The target was an NYN domain-containing protein from Streptomyces.

Target sequence: MISPPRDEPPALEAHEEEEAENAGPPTLVVDGRGIMTAGRTAASPRAPSMRLLGSALTAIRRKYPDHHVVTVIGTDTVDAVEYDEQHLVDRAIEEGHIVTVPSSSPQAALNVAQQLDATVVSMDNMLRFRAPHPWVGEQGRFIKLARVERDWVFV

Starting minibinder sequence: GSSIIVSLTFGISSKDRKLVEKAERILREHGVSYTVREVEEKKGIYYVVKFEVPAESDVFKEMHRLQVEVVRRRRLAEEAERRAQ

Co-folded model of the target and the binder:
């Protein structure tokens, strides 16, 4: 058995001055829309995929093992998941891993992340949303995710 | 900006009844309508709490903090169960 260190300093010294930035809040907000439809084209339309989402979340959790991860998905996307994957969506929702919104939009993920003081993970670069959400440009508040062939890459 | 409504669903084990009571207390204090549904699973009884709130609300932030705790307890219970096997 290992005793805790006797001289462990209080955590408050890390935040003596005004918090200019949350030093990595424990939450990542994942914009689920683009991930679930990654690789679809007009010539090859397919239902949104929970398997694609699952693979991306595995990569995200591997790179950010200490973060709480929540995925934002529109009800239209949830309803479009194939019948044989619907149970995966339902379970993810009941376990608190998915926050649903009436309609898929990158702005919904930004609004959720802003309120939770979280970092956004998205395949969308969010350039058109920087004016109403200037915090997205701050260090540590946005992570770009891309799919290269079958791999998920953090840009 | 415009207000975005988010829907949340929490599955809380009956072993964590105090978290269910805290969820209900938070929602009632903010005037939020919600449902609680009892679900029987292989591992026991869970309470499923469902509600909708504006994304920009303080209640959403409070409920998110509770969700983090619910998930943490679930992970610890699952790890303890694996070690007992």
């Amino acid at each position: 058995m290992i005793s805790p260190p006797r001289d462990e300093p209080p955590a408050l010294e890390a935040h003596e001055e005004e918090e200019a930035e949350n030093a990595g809040p424990p939450t990542l907000v994942v914009d689920g829309r683009g991930i679930m439809t990654a690789g679809r084209t007009a010539a090859s339309p397919r239902a949104p995929s929970m398997r694609l989402l699952g693979s991306a979340l595995t990569a995200i959790r591997r790179k950010y093992p200490d973060h709480h991860v929540v995925t934002v998905i529109g009800t239209d996307t949830v309803d479009a998941v194939e019948y044989d994957e619907q149970h995966l969506v339902d379970r993810a929702i009941e376990e608190g891993h998915i926050v649903t919104v009436p309609s898929s939009s990158p702005q919904a993920a930004l609004n959720v992340a802003q309120q939770l003081d979280a970092t956004v993970v998205s395949m969308d670069n969010m350039l058109r949303f920087r004016a109403p959400h200037p915090w997205v440009g701050e260090q540590g508040r946005f992570i770009k995710l891309a799919r290269v062939e079958r791999d998920w890459v953090f840009v | 900006g415009s207000s975005i409504i988010v829907s949340l669903t929490f599955g809380i084990s009956s072993k964590d009844r105090k978290l269910v009571e805290k969820a209900e207390r938070i929602l009632r204090e903010h005037g939020v309508s919600y449902t609680v549904r009892e679900v029987e699973e292989k591992k026991g009884i869970y309470y499923v709490v469902k509600f909708e709130v504006p994304a920009e609300s303080d209640v959403f932030k409070e409920m998110h903090r509770l969700q983090v705790e619910v998930v943490r307890r679930r992970r610890l219970a699952e790890e303890a169960e694996r070690r007992a096997q």

All structures and changes in binding described here were computed, not measured.

## Trial 1: Positions 8, 55 and 60

The L8→F + A55→Q + F60→R form of the binder was predicted to grip the target far less tightly than the starting design, which remained the parent sequence. L8 had rested on target V99, and F60 against target V112, Q115 and L116. No reliable pose emerged, but placing a charge in that largely hydrophobic patch was a plausible cause.

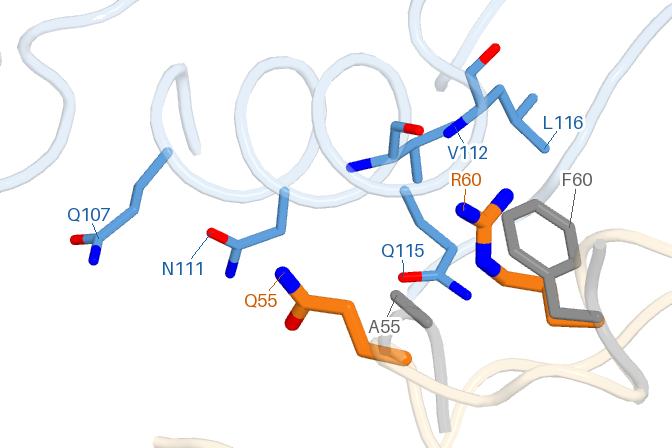
F60→R and A55→Q overlaid on the parent pose near target V112, Q115 and L116, with old side chains gray, new ones orange and target residues blue. Throughout, dashed lines are the polar contacts of just the one model drawn; a bond that most other predictions lack is treated as absent in the text.

## Trial 2: Positions 9, 64 and 74

T9→Y + H64→R + R74→N was flagged for a large loss of predicted affinity. In the parent sequence, T9 touched target I93 and E94, H64 hydrogen-bonded to target T27, and R74 to the backbone of target E95. The variant could not be placed confidently, leaving the cause unresolved.

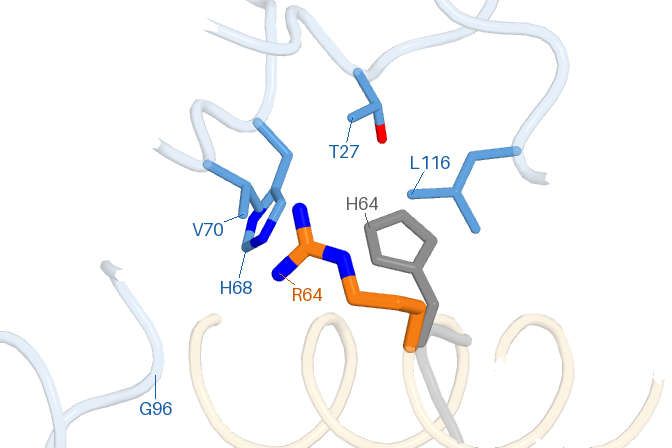
H64→R overlaid on the parent pose beside target T27, H68 and L116.

## Trial 3: Positions 64 and 68

For H64→E + V68→H, the predicted outcome was a large loss of affinity. Binder E64 hydrogen-bonded to target H68 but gave up target T27, while the new histidine reached target P25. Binder Q67 and V71 also lost contacts, suggesting that their helix sat less snugly.

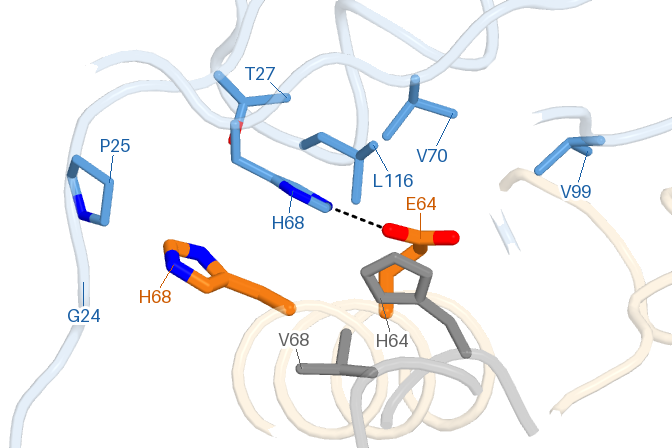
H64→E and V68→H among target P25, T27, H68 and L116.

## Trial 4: Positions 5 and 7

The I5→Y + S7→W binder was expected to hold the target less tightly. Position 5 stayed peripheral, while W7 kept the backbone hydrogen bond to target T100 and added packing from there to P102. Farther away, binder R74 let go of target E95, which may have outweighed the added contact.

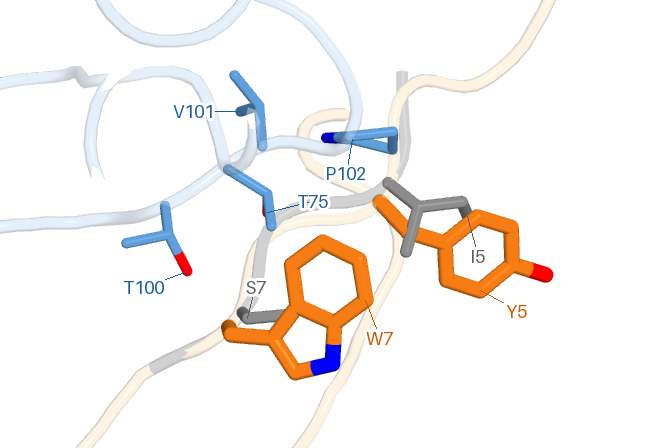
S7→W and I5→Y beside target T100, V101 and P102.

## Trial 5: Positions 5, 58 and 71

I5→F + D58→E + V71→A registered as roughly neutral for predicted affinity and was not kept. The first two positions only grazed the target, and the smaller A71 drew back from target H68. The pose shifted, and a new backbone hydrogen bond between binder T9 and target G96 perhaps compensated.

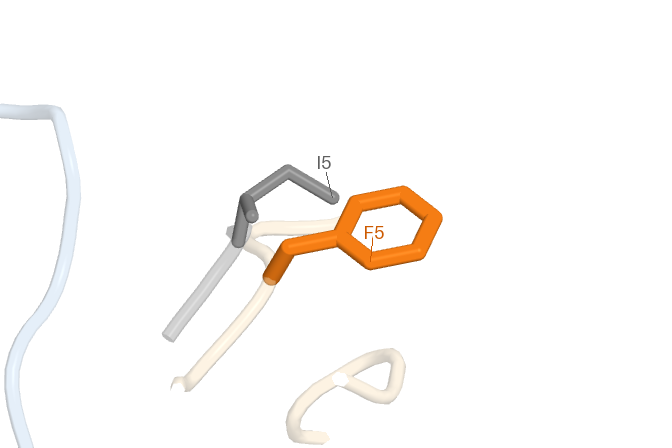
I5→F, with no target residue close enough to draw.

## Trial 6: Positions 57 and 64

For S57→T + H64→Y, the prediction was essentially unchanged affinity, so the parent sequence stayed. T57 preserved a backbone hydrogen bond to target Q115. Y64 retained histidine's contacts with target T27 and L116 and added target H68 and V70, suggesting that another polar aromatic ring could do the same job.

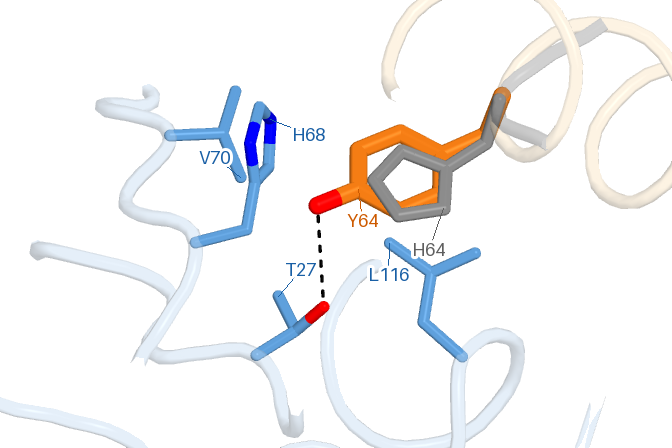
H64→Y among target T27, H68, V70 and L116.

## Trial 7: Positions 7 and 55

With S7→W + A55→F, the binder's modelled grip weakened. F55 gained packing against target N111, but binder I4 lost it. W7 lacked serine's backbone hydrogen bond to target T100, and binder R74 again released target E95. Both tryptophan variants fared worse, hinting that bulk suited position 7 poorly.

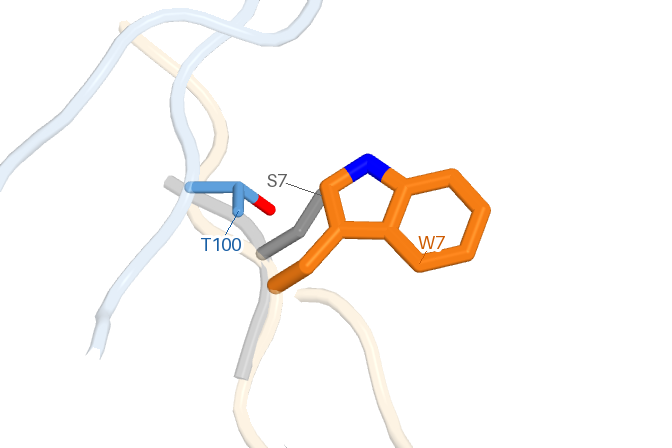
S7→W next to target T100.

## Trial 8: Positions 5, 7 and 60

I5→L + S7→D + F60→K drew a flag for a steep drop in predicted affinity. There was no dependable pose to inspect. As in the first trial, a positive side chain had replaced the ring lying against target V112 and L116, although the aspartate beside target T100 could also have contributed.

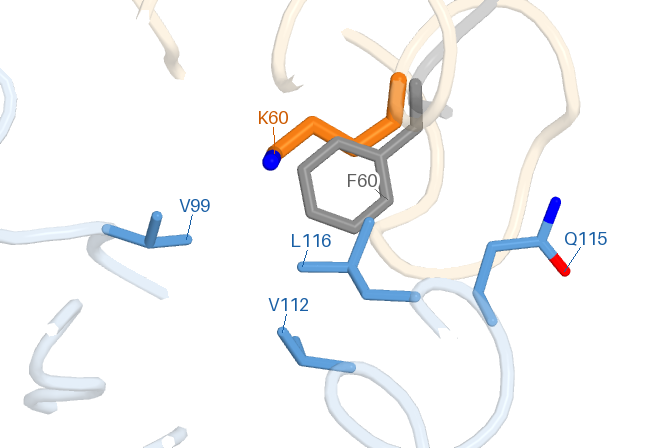
F60→K overlaid on the parent pose near target V99, V112, Q115 and L116.

## Trial 9: Positions 8, 60 and 67

The computed outcome of L8→K + F60→L + Q67→E was a large loss of affinity. The pose was uncertain, and each mutation was suspect. Lysine brought charge beside hydrophobic target V99, leucine removed the aromatic ring, and glutamate could not donate glutamine's hydrogen bond to the backbone of target G96.

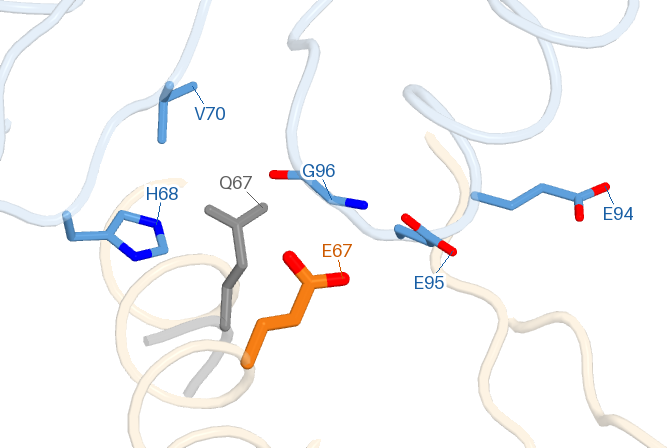
Q67→E overlaid on the parent pose near target H68, E95 and G96.

## Trial 10: Positions 7, 8 and 64

The S7→I + L8→I + H64→R form was predicted to bind less tightly. I8 still touched target V99, but R64 left target T27 for H68, V70 and G96. The backbone hydrogen bond to target T100 passed from binder position 7 to T9, suggesting that the strand had slipped into a less favorable alignment.

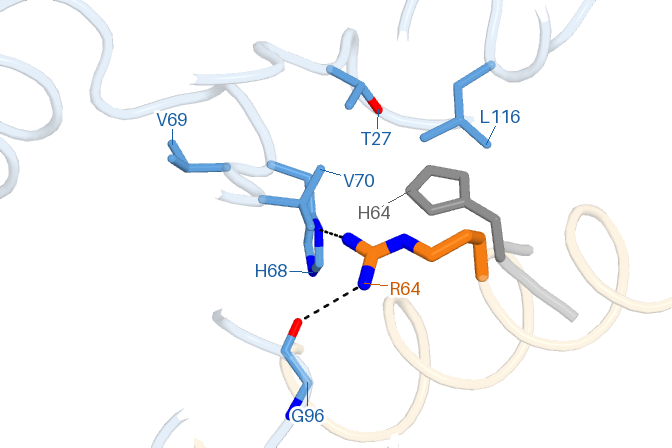
H64→R among target T27, H68, V70, G96 and L116.

## Trial 11: Positions 48 and 68

V48→I + V68→I was flagged for a gain in predicted affinity and became the parent sequence. Position 48, previously without a consistent partner, now leaned on target E94. Binder I68 kept target H68 and also reached P25. Slightly longer hydrophobic side chains probably filled gaps, though neither mutation was tested alone.

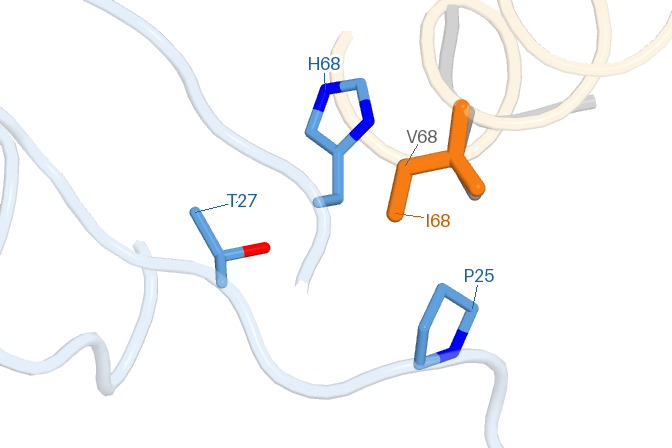
V68→I beside target P25, T27 and H68.

## Trial 12: Positions 56 and 67

For E56→D + Q67→P, the expected result was much lower affinity. E56 had only brushed target Q115, whereas Q67 had hydrogen-bonded to the backbone of target G96. No trustworthy pose resulted, but proline was the likelier culprit because it cannot donate that bond and tends to break helices.

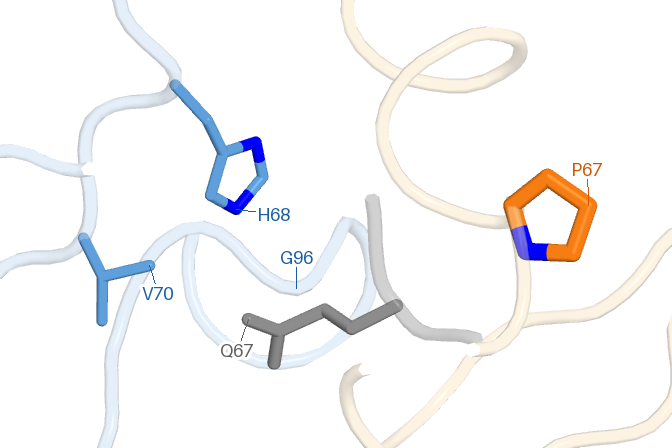
Q67→P overlaid on the parent pose near target H68, V70 and G96.

## Trial 13: Position 60

The F60→H binder had a far looser predicted grip. It adopted a different pose, with H60 against target P102 instead of V112, Q115 and L116. This lone mutation isolated the importance of F60: a smaller, more polar ring apparently could not anchor the binder in that hydrophobic patch.

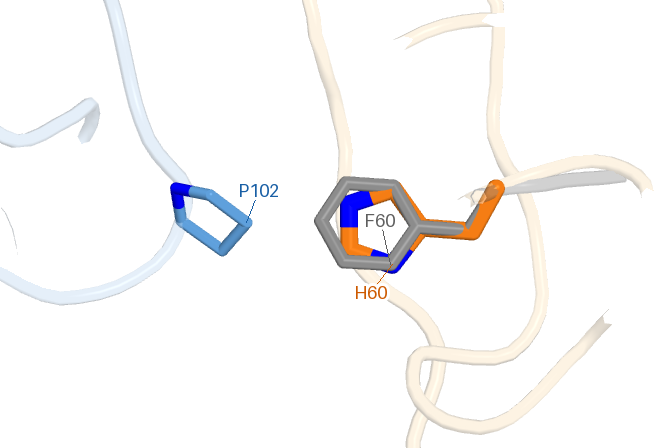
F60→H near target P102, with the old binder overlaid on the new pose.

## Trial 14: Position 11

G11→R registered as a gain in computed affinity and was carried forward. Glycine's backbone hydrogen bond to target E94 gave way to arginine packing against target E94 and E95. A long, positive side chain plausibly suited this acidic pair, despite the like charge of target R91 nearby.

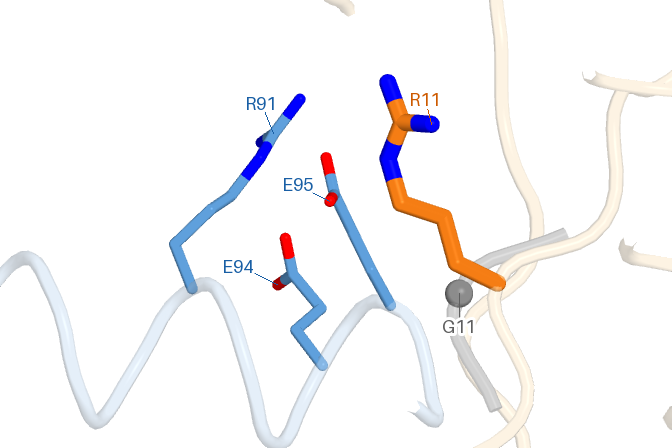
G11→R beside target R91, E94 and E95.

## Trial 15: Positions 9, 10 and 67

For T9→S + F10→L + Q67→N, the predicted outcome was higher affinity, and all three joined the parent sequence. S9 lost contact with target I93 but formed a backbone hydrogen bond with target G96. N67 also bonded to that residue's backbone, which Q67 by then only skimmed, while L10 stayed marginal. The shorter side chains may have let the binder settle closer around this target loop.

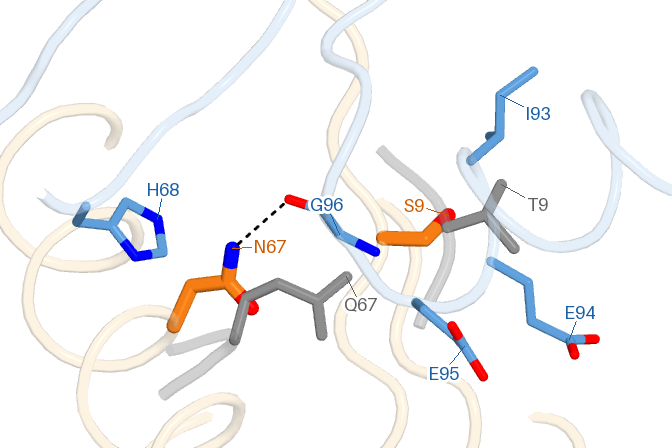
T9→S and Q67→N near target H68, I93, E94 and G96.

## Trial 16: Positions 42, 69 and 75

K42→W + E69→L + R75→L was flagged for a severe fall in predicted affinity. None of the original residues touched the target consistently, and the variant had no convincing pose, so the contacts did not explain the result.

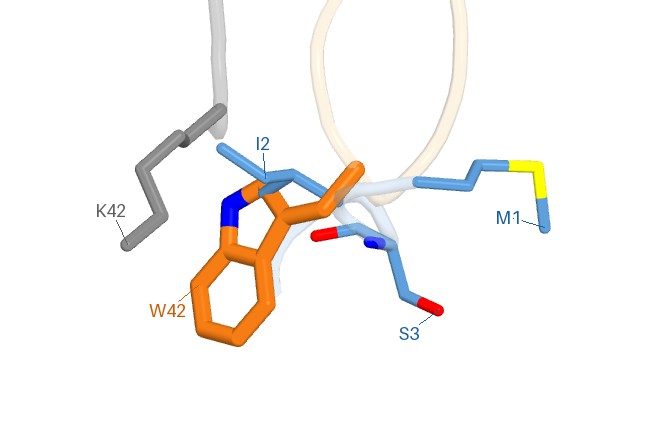
K42→W overlaid on the parent pose near target M1, I2 and S3.

## Trial 17: Positions 56 and 68

For E56→D + I68→L, the prediction was about the same affinity, and neither was kept. D56 lost a backbone hydrogen bond to target Q115, and L68 lost target P25, while binder F60 regained contact with target Q115. The tolerance of E56→D here strengthened the case against proline in trial 12.

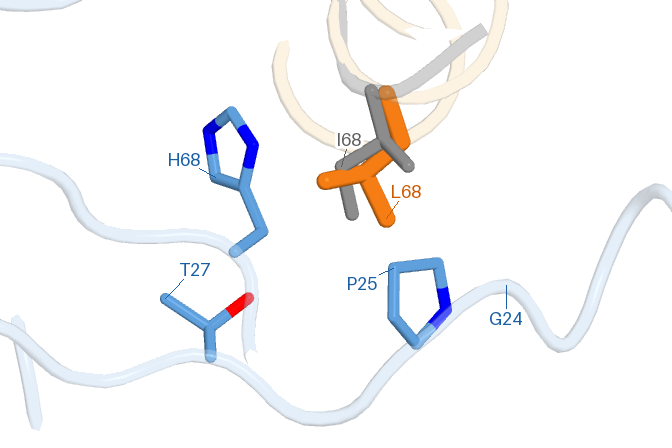
I68→L beside target P25, T27 and H68.

## What this target wants

The best design came from trial 15 and carried T9→S + F10→L + G11→R + V48→I + Q67→N + V68→I. Its predicted binding was far better than the starting design's, with a confidently modelled interface.

Final sequence: GSSIIVSLSLRISSKDRKLVEKAERILREHGVSYTVREVEEKKGIYYIVKFEVPAESDVFKEMHRLNIEVVRRRRLAEEAERRAQ

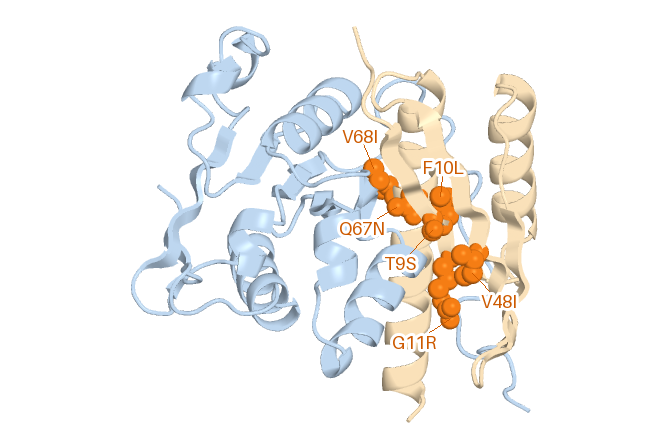
The final complex, with the target pale blue, the binder pale orange and side chains that differ from the start as orange spheres.

On the binder's helix, the predictions favored phenylalanine at 60 against target V99, V112 and L116, and a hydrogen-bonding ring, histidine or tyrosine, at 64 beside target T27. The best design also placed a short amide at 67 by the backbone of target G96, an aliphatic side chain at 68 against target H68, and R74 on target E95.

Along the binder's first strand, they favored small residues at 7 and 9, pairing backbone to backbone with target T100 and G96, amid hydrophobic I4, V6 and L8. Target E94 was well served by binder R11 and R37, with I48 packed alongside.

The predictions argued most directly against replacing F60. With less certainty, since these mutations came in combination, they also disfavored charge at 64, bulk at 7, proline or glutamate at 67, and hydrophobic replacements for the charged residues at 42, 69 and 75.